Client: Let's begin with the starting design, a 94-residue minibinder. The target is UPF0235 protein A2W26_06695, a bacterial protein, and the stretch shown may be only one of its domains.
Target sequence: MCVGVRVSPSSSRVEVRGPYGERLKVALSAPPEDNRANHQLEEVLAEWLDVGREQVGVQAGHASRDKVVAFTGIDQAELRTRLERLLRERQERTGAR
Starting binder sequence: SSLYERFVIAMLKVFDLLVKNGYITEEEKNNLVDEDDIIDNFELAVKLAKKGLSDEEIIKNIVKRYESDLSKKVRKVLFEYMMKNLKEIIEELQ

The two are predicted to dock like this:
Amino acid sequence: MCVGVRVSPSSSRVEVRGPYGERLKVALSAPPEDNRANHQLEEVLAEWLDVGREQVGVQAGHASRDKVVAFTGIDQAELRTRLERLLRERQERTGAR
Amino acid sequence: SSLYERFVIAMLKVFDLLVKNGYITEEEKNNLVDEDDIIDNFELAVKLAKKGLSDEEIIKNIVKRYESDLSKKVRKVLFEYMMKNLKEIIEELQ
């Protein structure tokens, strides 16, 4: 399954920032140089979605803020459920009340 | 703070100038610059000022955040607009 991701590099925060159209908006502390933001993105998505690091890879947009991330070895409906939970938890932290 | 508020106003002005002068579209500006992006720029400026970088060096680092979004030509114009509109604000961080 592929997920569109919009990245903000060199941020003071590492967090999900919400939906961004059909994509996931993510802030990263890594700079854009030398694939560092890509590696951090893969690492944090693996952690947040509770999958192995080897199950997550940037497939397109290596030099762009707009990336495509592939997930392998996880059921598509289960991944969607975890993504919805991740976004709901962000909304509850920022949009309480 | 009024310093942060001045930073927000100046940042929006800089990107509006890019639109006005035909370097980016309004849609491109809206996709690049939102509240989160301005916060990231301000926090980067504060961090680098604490490290003792000059206002020029700080602005170069802010512009570098757009290297995946904007051409080198447009980033040079962005740099010039930021030097004109943000320099004094950044100096006050130091």
How does this binder sit on the target?

Consultant: In the predicted pose, acidic binder residues face a basic stretch of the target. Binder Asp34 and Asp36 form salt bridges with target Lys25, Asp37 with target Arg65, Asp40 with target Arg17, and Glu43 with target Arg13. Asp40 and Glu43 also hydrogen-bond to target Ser11 and Ser12. On helix 4, binder Lys64 pairs with target Glu33, while the side chain of binder Arg65 hydrogen-bonds to the backbone of target Pro9. In the loop that follows, Glu67 packs against target Pro32, Ser68 bonds to the backbone of target Ala63, and Asp69 forms salt bridges with target Arg6 and Arg65. On helix 2, binder Asn31 bonds to target Arg6 and Tyr20. Poses and verdicts alike come from computation; nobody has measured binding here. This design is the first reference.

Client: The first variant combines V33T, D55A and D69Q. Val33 is in a loop, Asp55 on helix 4, and Asp69 in the loop after it. How does it compare?

Consultant: It is inferior to the reference by the score, so the reference stays. Val33 and Asp55 have no steady target contact to lose. Asp69 does: its salt bridges with target Arg6 and Arg65. The model finds no trustworthy placement for the variant, so its new contacts can't be read. The lost charge at 69 is a plausible cause, but three mutations came together.

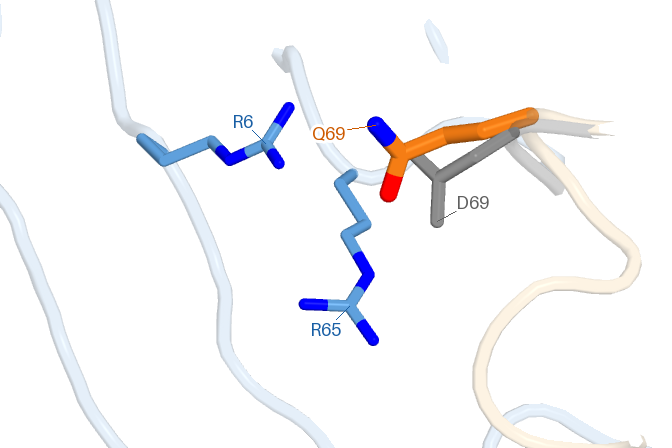
Binder mutation D69Q laid onto the earlier design's pose, with the old side chain gray, the new one orange, and target Arg6 and Arg65 blue. Here and below, any dashes link polar atoms that lie close in one sampled model; a bond that most other predictions lack is treated as absent in the text.

Client: Now D69Q alone. Glutamine is close to aspartate in character, but longer and uncharged.

Consultant: Computed binding goes down, plainly, and the reference is unchanged. With a single mutation, the drop belongs to position 69. Aspartate's negative charge pairs with target Arg6 and Arg65. Glutamine is polar but neutral, so it can't form those salt bridges, which is the likely reason. Here too the predicted pose is too uncertain to show what glutamine does instead.

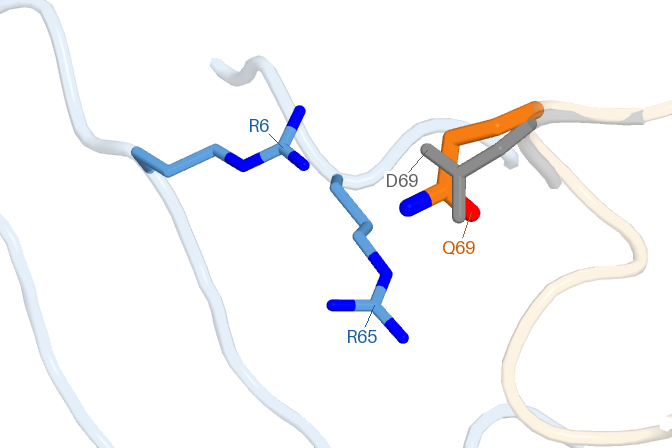
Binder mutation D69Q by itself, laid onto the earlier design's pose beside target Arg6 and Arg65.

Client: What about D69Q with E27K and E67R? Glu27 is on helix 2, and Glu67 is in the loop against target Pro32.

Consultant: This one is computed to be unfavorable as well, and it is not carried forward. Glu27 touches nothing steadily on the target, whereas Glu67 gives up its packing on Pro32 and Asp69 its two salt bridges. D69Q is already inferior alone, and the two added lysine and arginine charges evidently don't rescue it. How much either contributes can't be told, since the pose is unreliable.

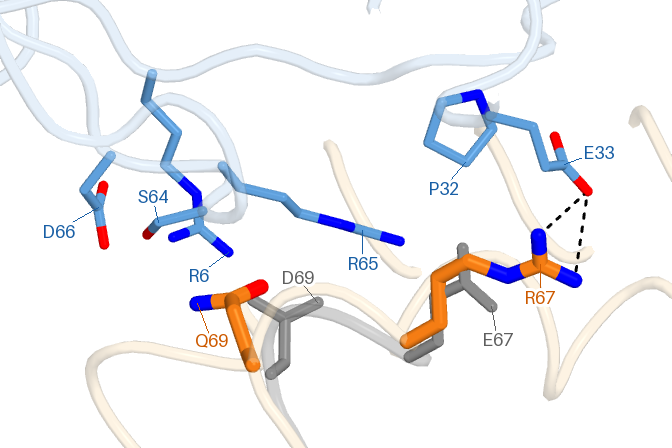
Binder mutations D69Q and E67R near target Arg6, Pro32, Glu33, Ser64, Arg65 and Asp66.

Client: R6Q changes binder Arg6, on helix 1, from a charged residue to a neutral one.

Consultant: The score hardly moves: the variant is level with the reference, which stays in place. Binder Arg6 has no steady contact with the target, and neither does the glutamine. That absence probably explains the flat result. One backbone hydrogen bond from binder Asn31 to target Tyr20 disappears from the model, with no visible cost.

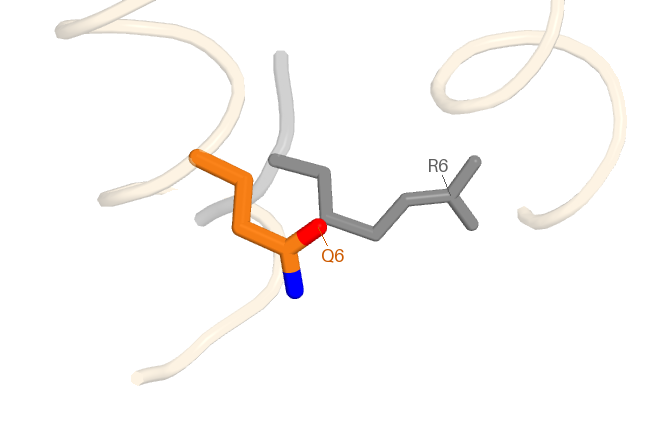
Binder mutation R6Q on helix 1, where no target residue is close enough to be drawn.

Client: Next, D37A, K64W and R65K together. Asp37 is on helix 3, the other two on helix 4.

Consultant: By the score it is inferior, and the reference holds. All three positions are in use. Asp37 pairs with target Arg65, Lys64 with target Glu33, and binder Arg65 bonds to the backbone of target Pro9. Alanine and tryptophan carry no charge, so two salt bridges are presumably forfeited. Lysine at least keeps the positive charge at 65. The variant has no dependable pose, and the bundle doesn't show which change matters most.

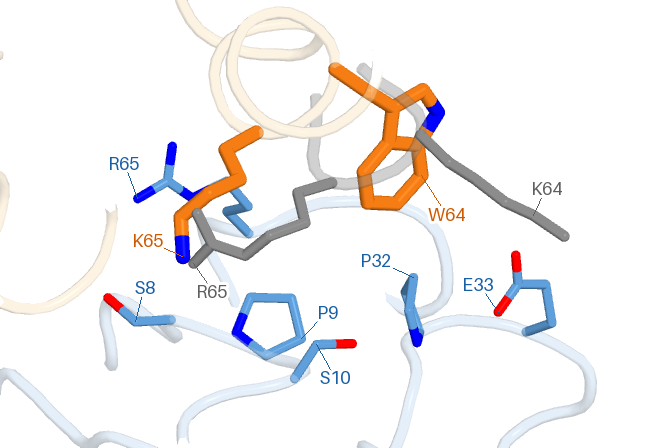
Binder mutations R65K and K64W beside target Ser8, Pro9, Ser10, Pro32, Glu33 and Arg65.

Client: E43Y puts a large aromatic ring on helix 3 in place of glutamate.

Consultant: That mutation is computed to be unfavorable, so glutamate stays in the reference. Glu43 forms a salt bridge with target Arg13 and a hydrogen bond with target Ser12. Tyrosine can still hydrogen-bond, but it lacks the negative charge that suits an arginine, and that is the probable weakness. The modelled placement is too unsure to describe any contacts of the ring.

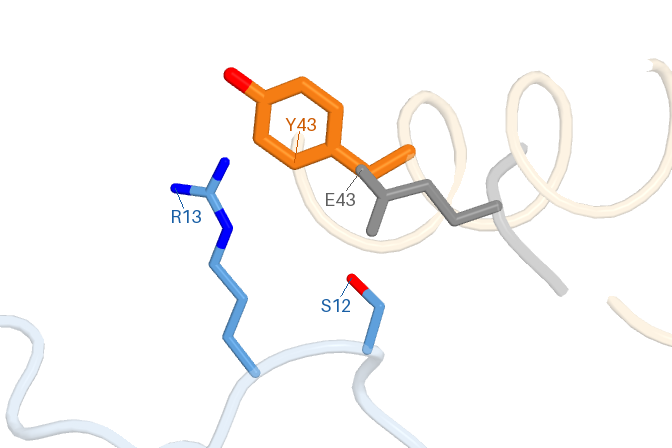
Binder mutation E43Y near target Ser12 and Arg13.

Client: E67M, S68G and D69E rewrite three neighbors in the loop after helix 4. What happens?

Consultant: Computed binding goes up by a wide margin, and this variant becomes the new reference. Met67 packs on target Pro32 and also Glu33. Gly68 loses serine's hydrogen bond to the backbone of Ala63 and only brushes the target. Glu69 keeps the salt bridge with target Arg6 and gains hydrogen bonds to Ser64 and to the backbone of Arg65, though it lies near target Asp66, a like charge. Elsewhere, binder Asp40 and Arg65 each gain a hydrogen bond to target Ser8. Methionine's hydrophobic side chain may suit proline better than a charged one, but no single mutation can claim the gain.

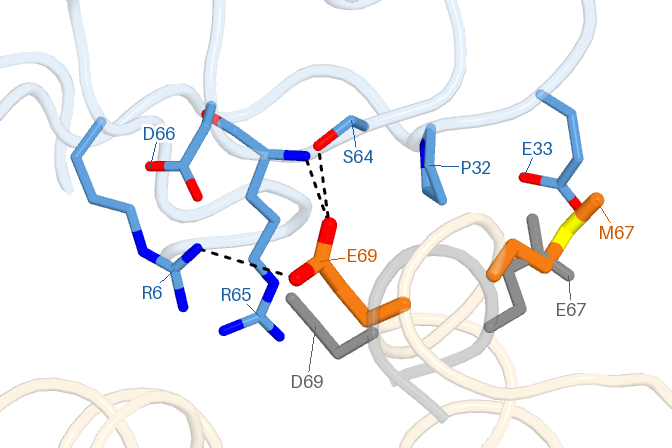
Binder mutations D69E and E67M beside target Arg6, Pro32, Glu33, Ser64, Arg65 and Asp66.

Client: On that new reference, try D37P, E43S and E69L.

Consultant: It is far inferior by the score, and the reference is kept. Each mutation removes a negative charge: Asp37 pairs with target Arg65, Glu43 with target Arg13, and Glu69 with target Arg6. Losing three acids opposite three arginines is a reasonable explanation, although the shares can't be divided. No reliable pose emerges for the variant.

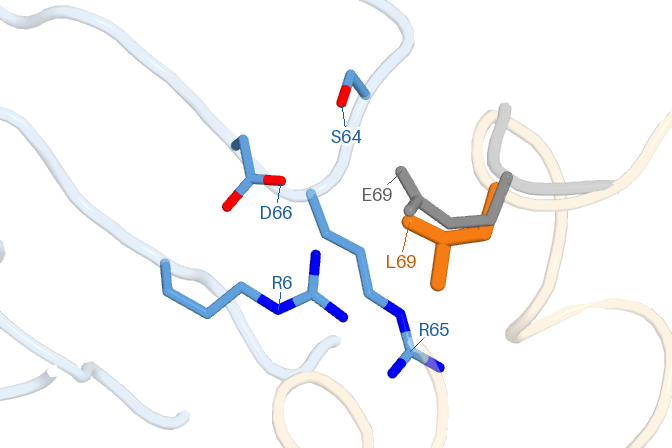
Binder mutation E69L laid onto the earlier design's pose, near target Arg6, Ser64, Arg65 and Asp66.

Client: Y66D swaps an aromatic residue at the end of helix 4 for a small acid. Tyr66 packs on target Arg65.

Consultant: The variant is superior by the score, and Asp66 joins the reference. Aspartate makes only slight contact with target Arg65, so the direct packing shrinks. Meanwhile Met67 newly packs on target Pro9 and Arg65 while leaving Glu33. Two hydrogen bonds to target Arg65 also go, one from the backbone of binder Arg65 and one from the side chain of Glu69. A negative charge near an arginine may help, but the contacts give a mixed account of the gain.

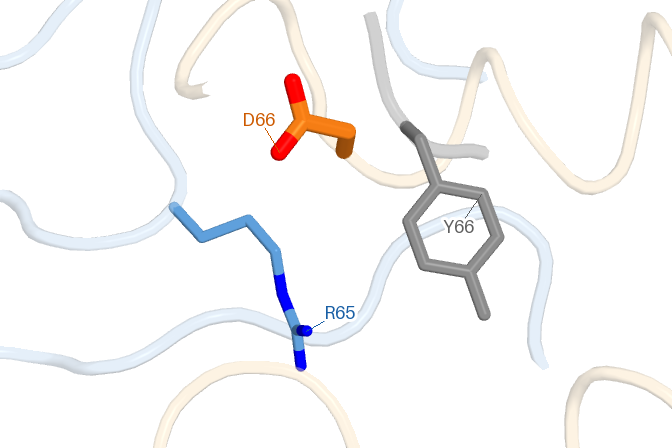
Binder mutation Y66D beside target Arg65.

Client: D34E keeps the charge and lengthens the side chain, in the loop before helix 3.

Consultant: No real change: the variant scores about the same, and the reference keeps Asp34. The salt bridge with target Lys25 survives, as expected when one acid replaces another. Glutamate also reaches target Tyr20, packing on it and hydrogen-bonding to it, while neighboring binder Asp36 stops packing on Lys25. The additional contacts bring no predicted advantage.

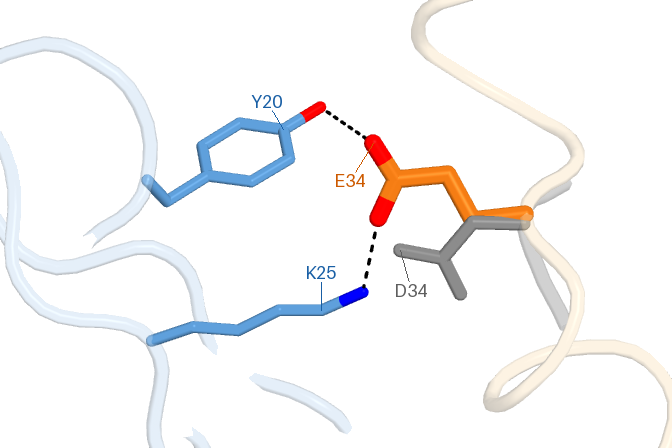
Binder mutation D34E near target Tyr20 and Lys25.

Client: R65K by itself, then. Both side chains are positive, and binder Arg65 now bonds to target Ser8 and to the backbone of target Pro9.

Consultant: Computed binding drops, and arginine remains in the reference. Lysine keeps the bond to the Pro9 backbone and the packing on target Pro9 and Ser10, but loses the hydrogen bond to Ser8. Arginine can make more hydrogen bonds than lysine, which probably accounts for the difference. Easing the like charge against target Arg65 doesn't make up for it.

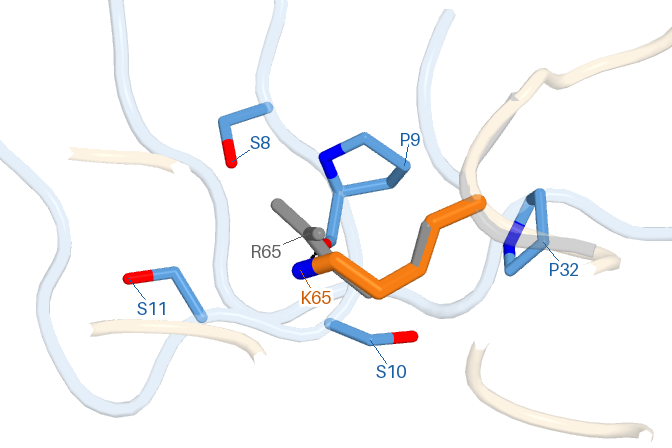
Binder mutation R65K near target Ser8, Pro9, Ser10, Ser11 and Pro32.

Client: K64S, R65L and M67D change three contact positions at the end of helix 4 and just beyond.

Consultant: This combination is computed to be strongly unfavorable, and none of it is carried forward. In the reference, Lys64 pairs with target Glu33, Arg65 bonds to Ser8 and the Pro9 backbone, and Met67 packs across target Pro9, Pro32, Ser64, Arg65 and Lys67. Serine and leucine remove both positive charges, and aspartate replaces a hydrophobic side chain with a charged one. That mismatch likely matters, but the variant has no clear pose and the effects can't be separated.

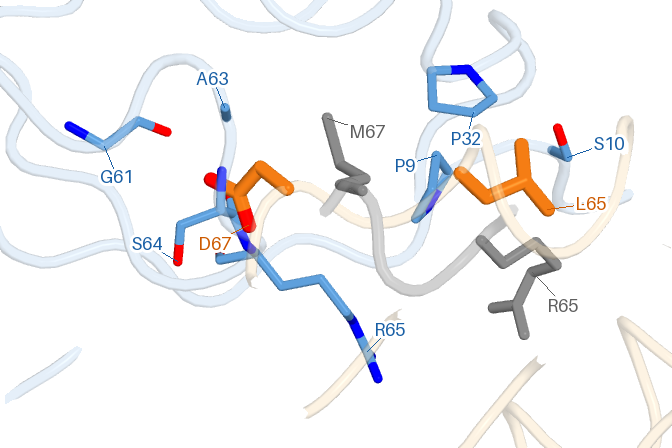
Binder mutations M67D and R65L laid onto the earlier design's pose, near target Pro9, Ser10, Pro32, Gly61, Ala63, Ser64 and Arg65.

Client: And K64N, D66Y and M67Y? This one restores the original tyrosine at 66 and puts a second one next to it.

Consultant: It falls far below the reference, which doesn't change. Asparagine is neutral, so it can't replace Lys64's salt bridge with target Glu33. Tyrosine takes over from the broadly packed Met67, and Asp66 had little direct contact to lose. The prediction doesn't commit to a pose, so whether the paired rings or the missing lysine does more harm stays open.

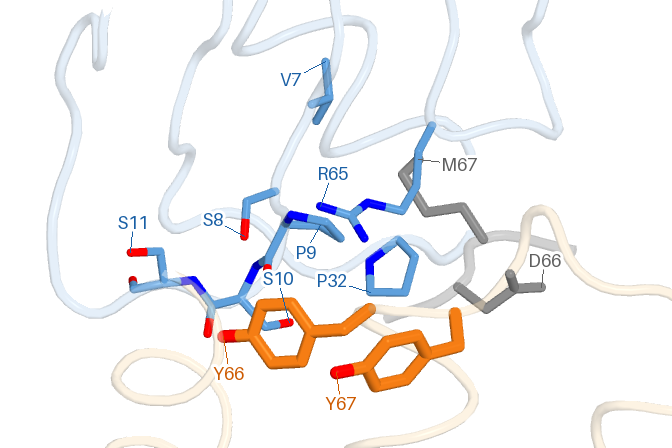
Binder mutations M67Y and D66Y laid onto the earlier design's pose, near target Val7, Ser8, Pro9, Ser10, Ser11, Pro32 and Arg65.

Client: V33I adds a little hydrophobic bulk in the loop after helix 2.

Consultant: The mutation is computed to be favorable, a plain gain, and Ile33 enters the reference. The contacts don't explain it. Neither valine nor isoleucine touches the target steadily, and the side chain of binder Asn31 even loses its hydrogen bond to target Tyr20. Any benefit would have to be indirect.

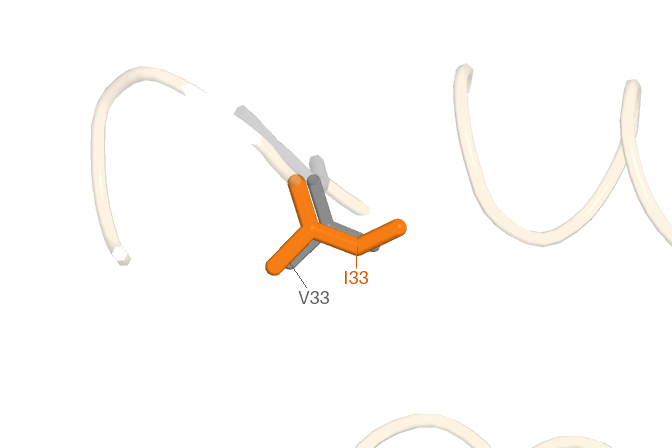
Binder mutation V33I, with no target residue close enough to be drawn.

Client: D40H replaces the helix 3 aspartate that faces target Arg17.

Consultant: Computed binding falls sharply, and Asp40 stays. In the reference it forms a salt bridge with target Arg17, hydrogen-bonds to target Ser8 and Ser11, and packs on Ser11. Histidine is polar but has no negative charge to offer an arginine, the likely core of the problem. The variant's own contacts can't be read with any confidence.

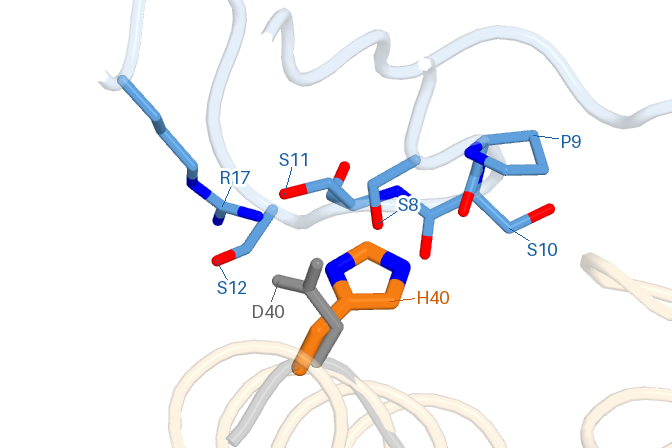
Binder mutation D40H laid onto the earlier design's pose, near target Ser8, Pro9, Ser10, Ser11, Ser12 and Arg17.

Client: N31Q, E43L and M67R come together next, on helix 2, helix 3 and the loop.

Consultant: Far inferior by the score, so the reference stands. Asn31 uses its backbone to bond to target Arg6, Glu43 hydrogen-bonds to target Ser12, and Met67 packs on target Pro9, Pro32, Arg65 and Lys67. Arginine at 67 would bring positive charge towards target Arg65 and Lys67, a plausible source of repulsion. Still, the variant lacks a settled pose, and the three effects are tangled.

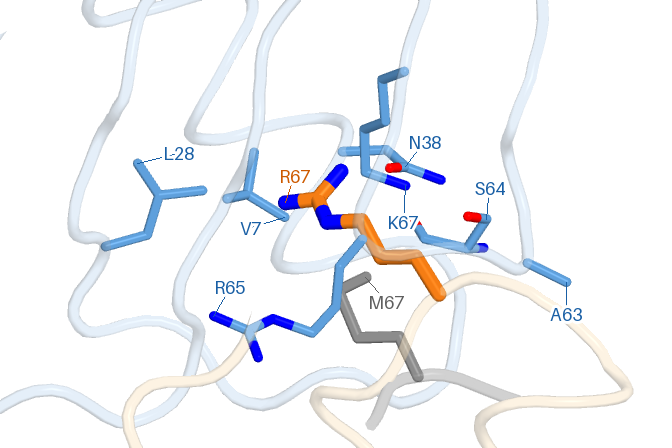
Binder mutation M67R laid onto the earlier design's pose, near target Val7, Leu28, Asn38, Ala63, Ser64, Arg65 and Lys67.

Client: G68S returns one loop position to its original serine.

Consultant: The score drops by a large margin, and glycine is retained. Serine does recover its hydrogen bond to the backbone of target Ala63, and the backbone of binder Leu32 gains one to target Arg6. But Met67 no longer packs on target Pro9 and Pro32, and Asp40 no longer packs on Ser11. Glycine's small size may let the loop seat Met67 properly, which would outweigh one extra hydrogen bond.

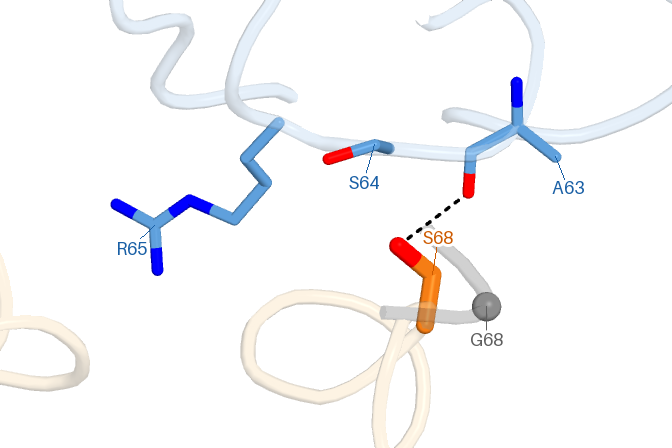
Binder mutation G68S near target Ala63, Ser64 and Arg65.

Client: L44E, K47E and K64N add acids on helix 3 and remove a lysine from helix 4.

Consultant: This is computed to be highly unfavorable, and the reference is untouched. Leu44 packs on target Ser10, Lys47 has no steady contact, and Lys64 pairs with target Glu33. Asparagine can't supply the positive charge that Glu33 faces, which may be part of the loss. More acid is evidently no help in this combination, though the uncertain pose doesn't reveal which mutation costs most.

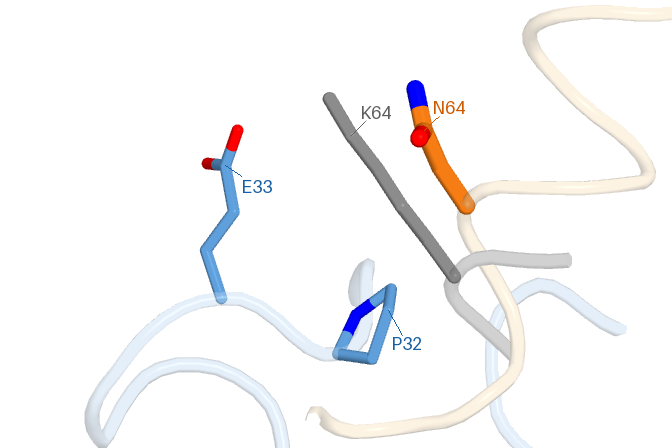
Binder mutation K64N near target Pro32 and Glu33.

Client: Which design is the best overall, and what separates it from the start?

Consultant: The best is the reference as it now stands, with V33I, Y66D, E67M, S68G and D69E. It is far superior to the starting design by the score, and its predicted interface is confident.
Final binder sequence: SSLYERFVIAMLKVFDLLVKNGYITEEEKNNLIDEDDIIDNFELAVKLAKKGLSDEEIIKNIVKRDMGELSKKVRKVLFEYMMKNLKEIIEELQ

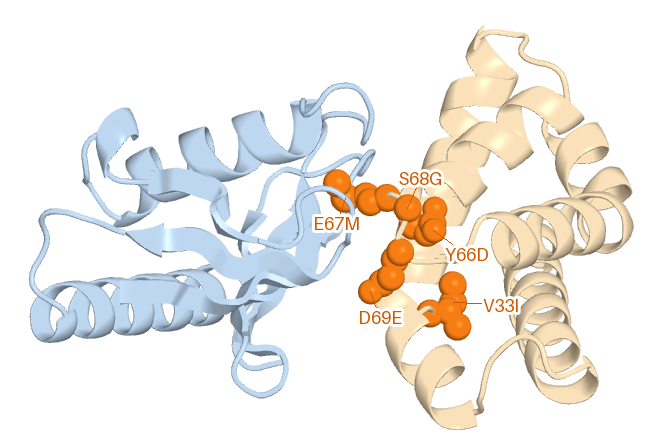
The whole final complex, with the target pale blue, the binder pale orange, and the side chains that differ from the start shown as orange spheres.

Client: So what does this target want from a binder?

Consultant: The predictions favor acids on and around helix 3, facing the target's lysine and arginines. Position 40 has the clearest case: histidine alone costs a great deal. Position 43 favors glutamate over tyrosine, and its other replacements appear only in losing combinations. At 34, aspartate and glutamate do equally well. Asp37 pairs with target Arg65, but it was changed only in company, and Asp36 was never tested.

Helix 4 needs positive charge at two points. Arginine at 65 is better than lysine when tested alone. Lysine at 64 suits target Glu33, though every replacement there came with other mutations.

In the following loop, the predictions favor methionine at 67, glycine at 68 and an acid at 69. Glycine's advantage over serine is isolated in the improved design, and so is aspartate's over glutamine in the starting one. Methionine's benefit, and any preference for glutamate over aspartate at 69, rest on combined changes. Aspartate is favored over tyrosine at 66 despite touching less.

What to avoid is neutralizing the acids that face arginines, or trading Met67's broad packing for one more hydrogen bond nearby. Contacts don't settle everything, either: position 6 tolerates a change, while isoleucine at 33 helps for reasons the interface doesn't show.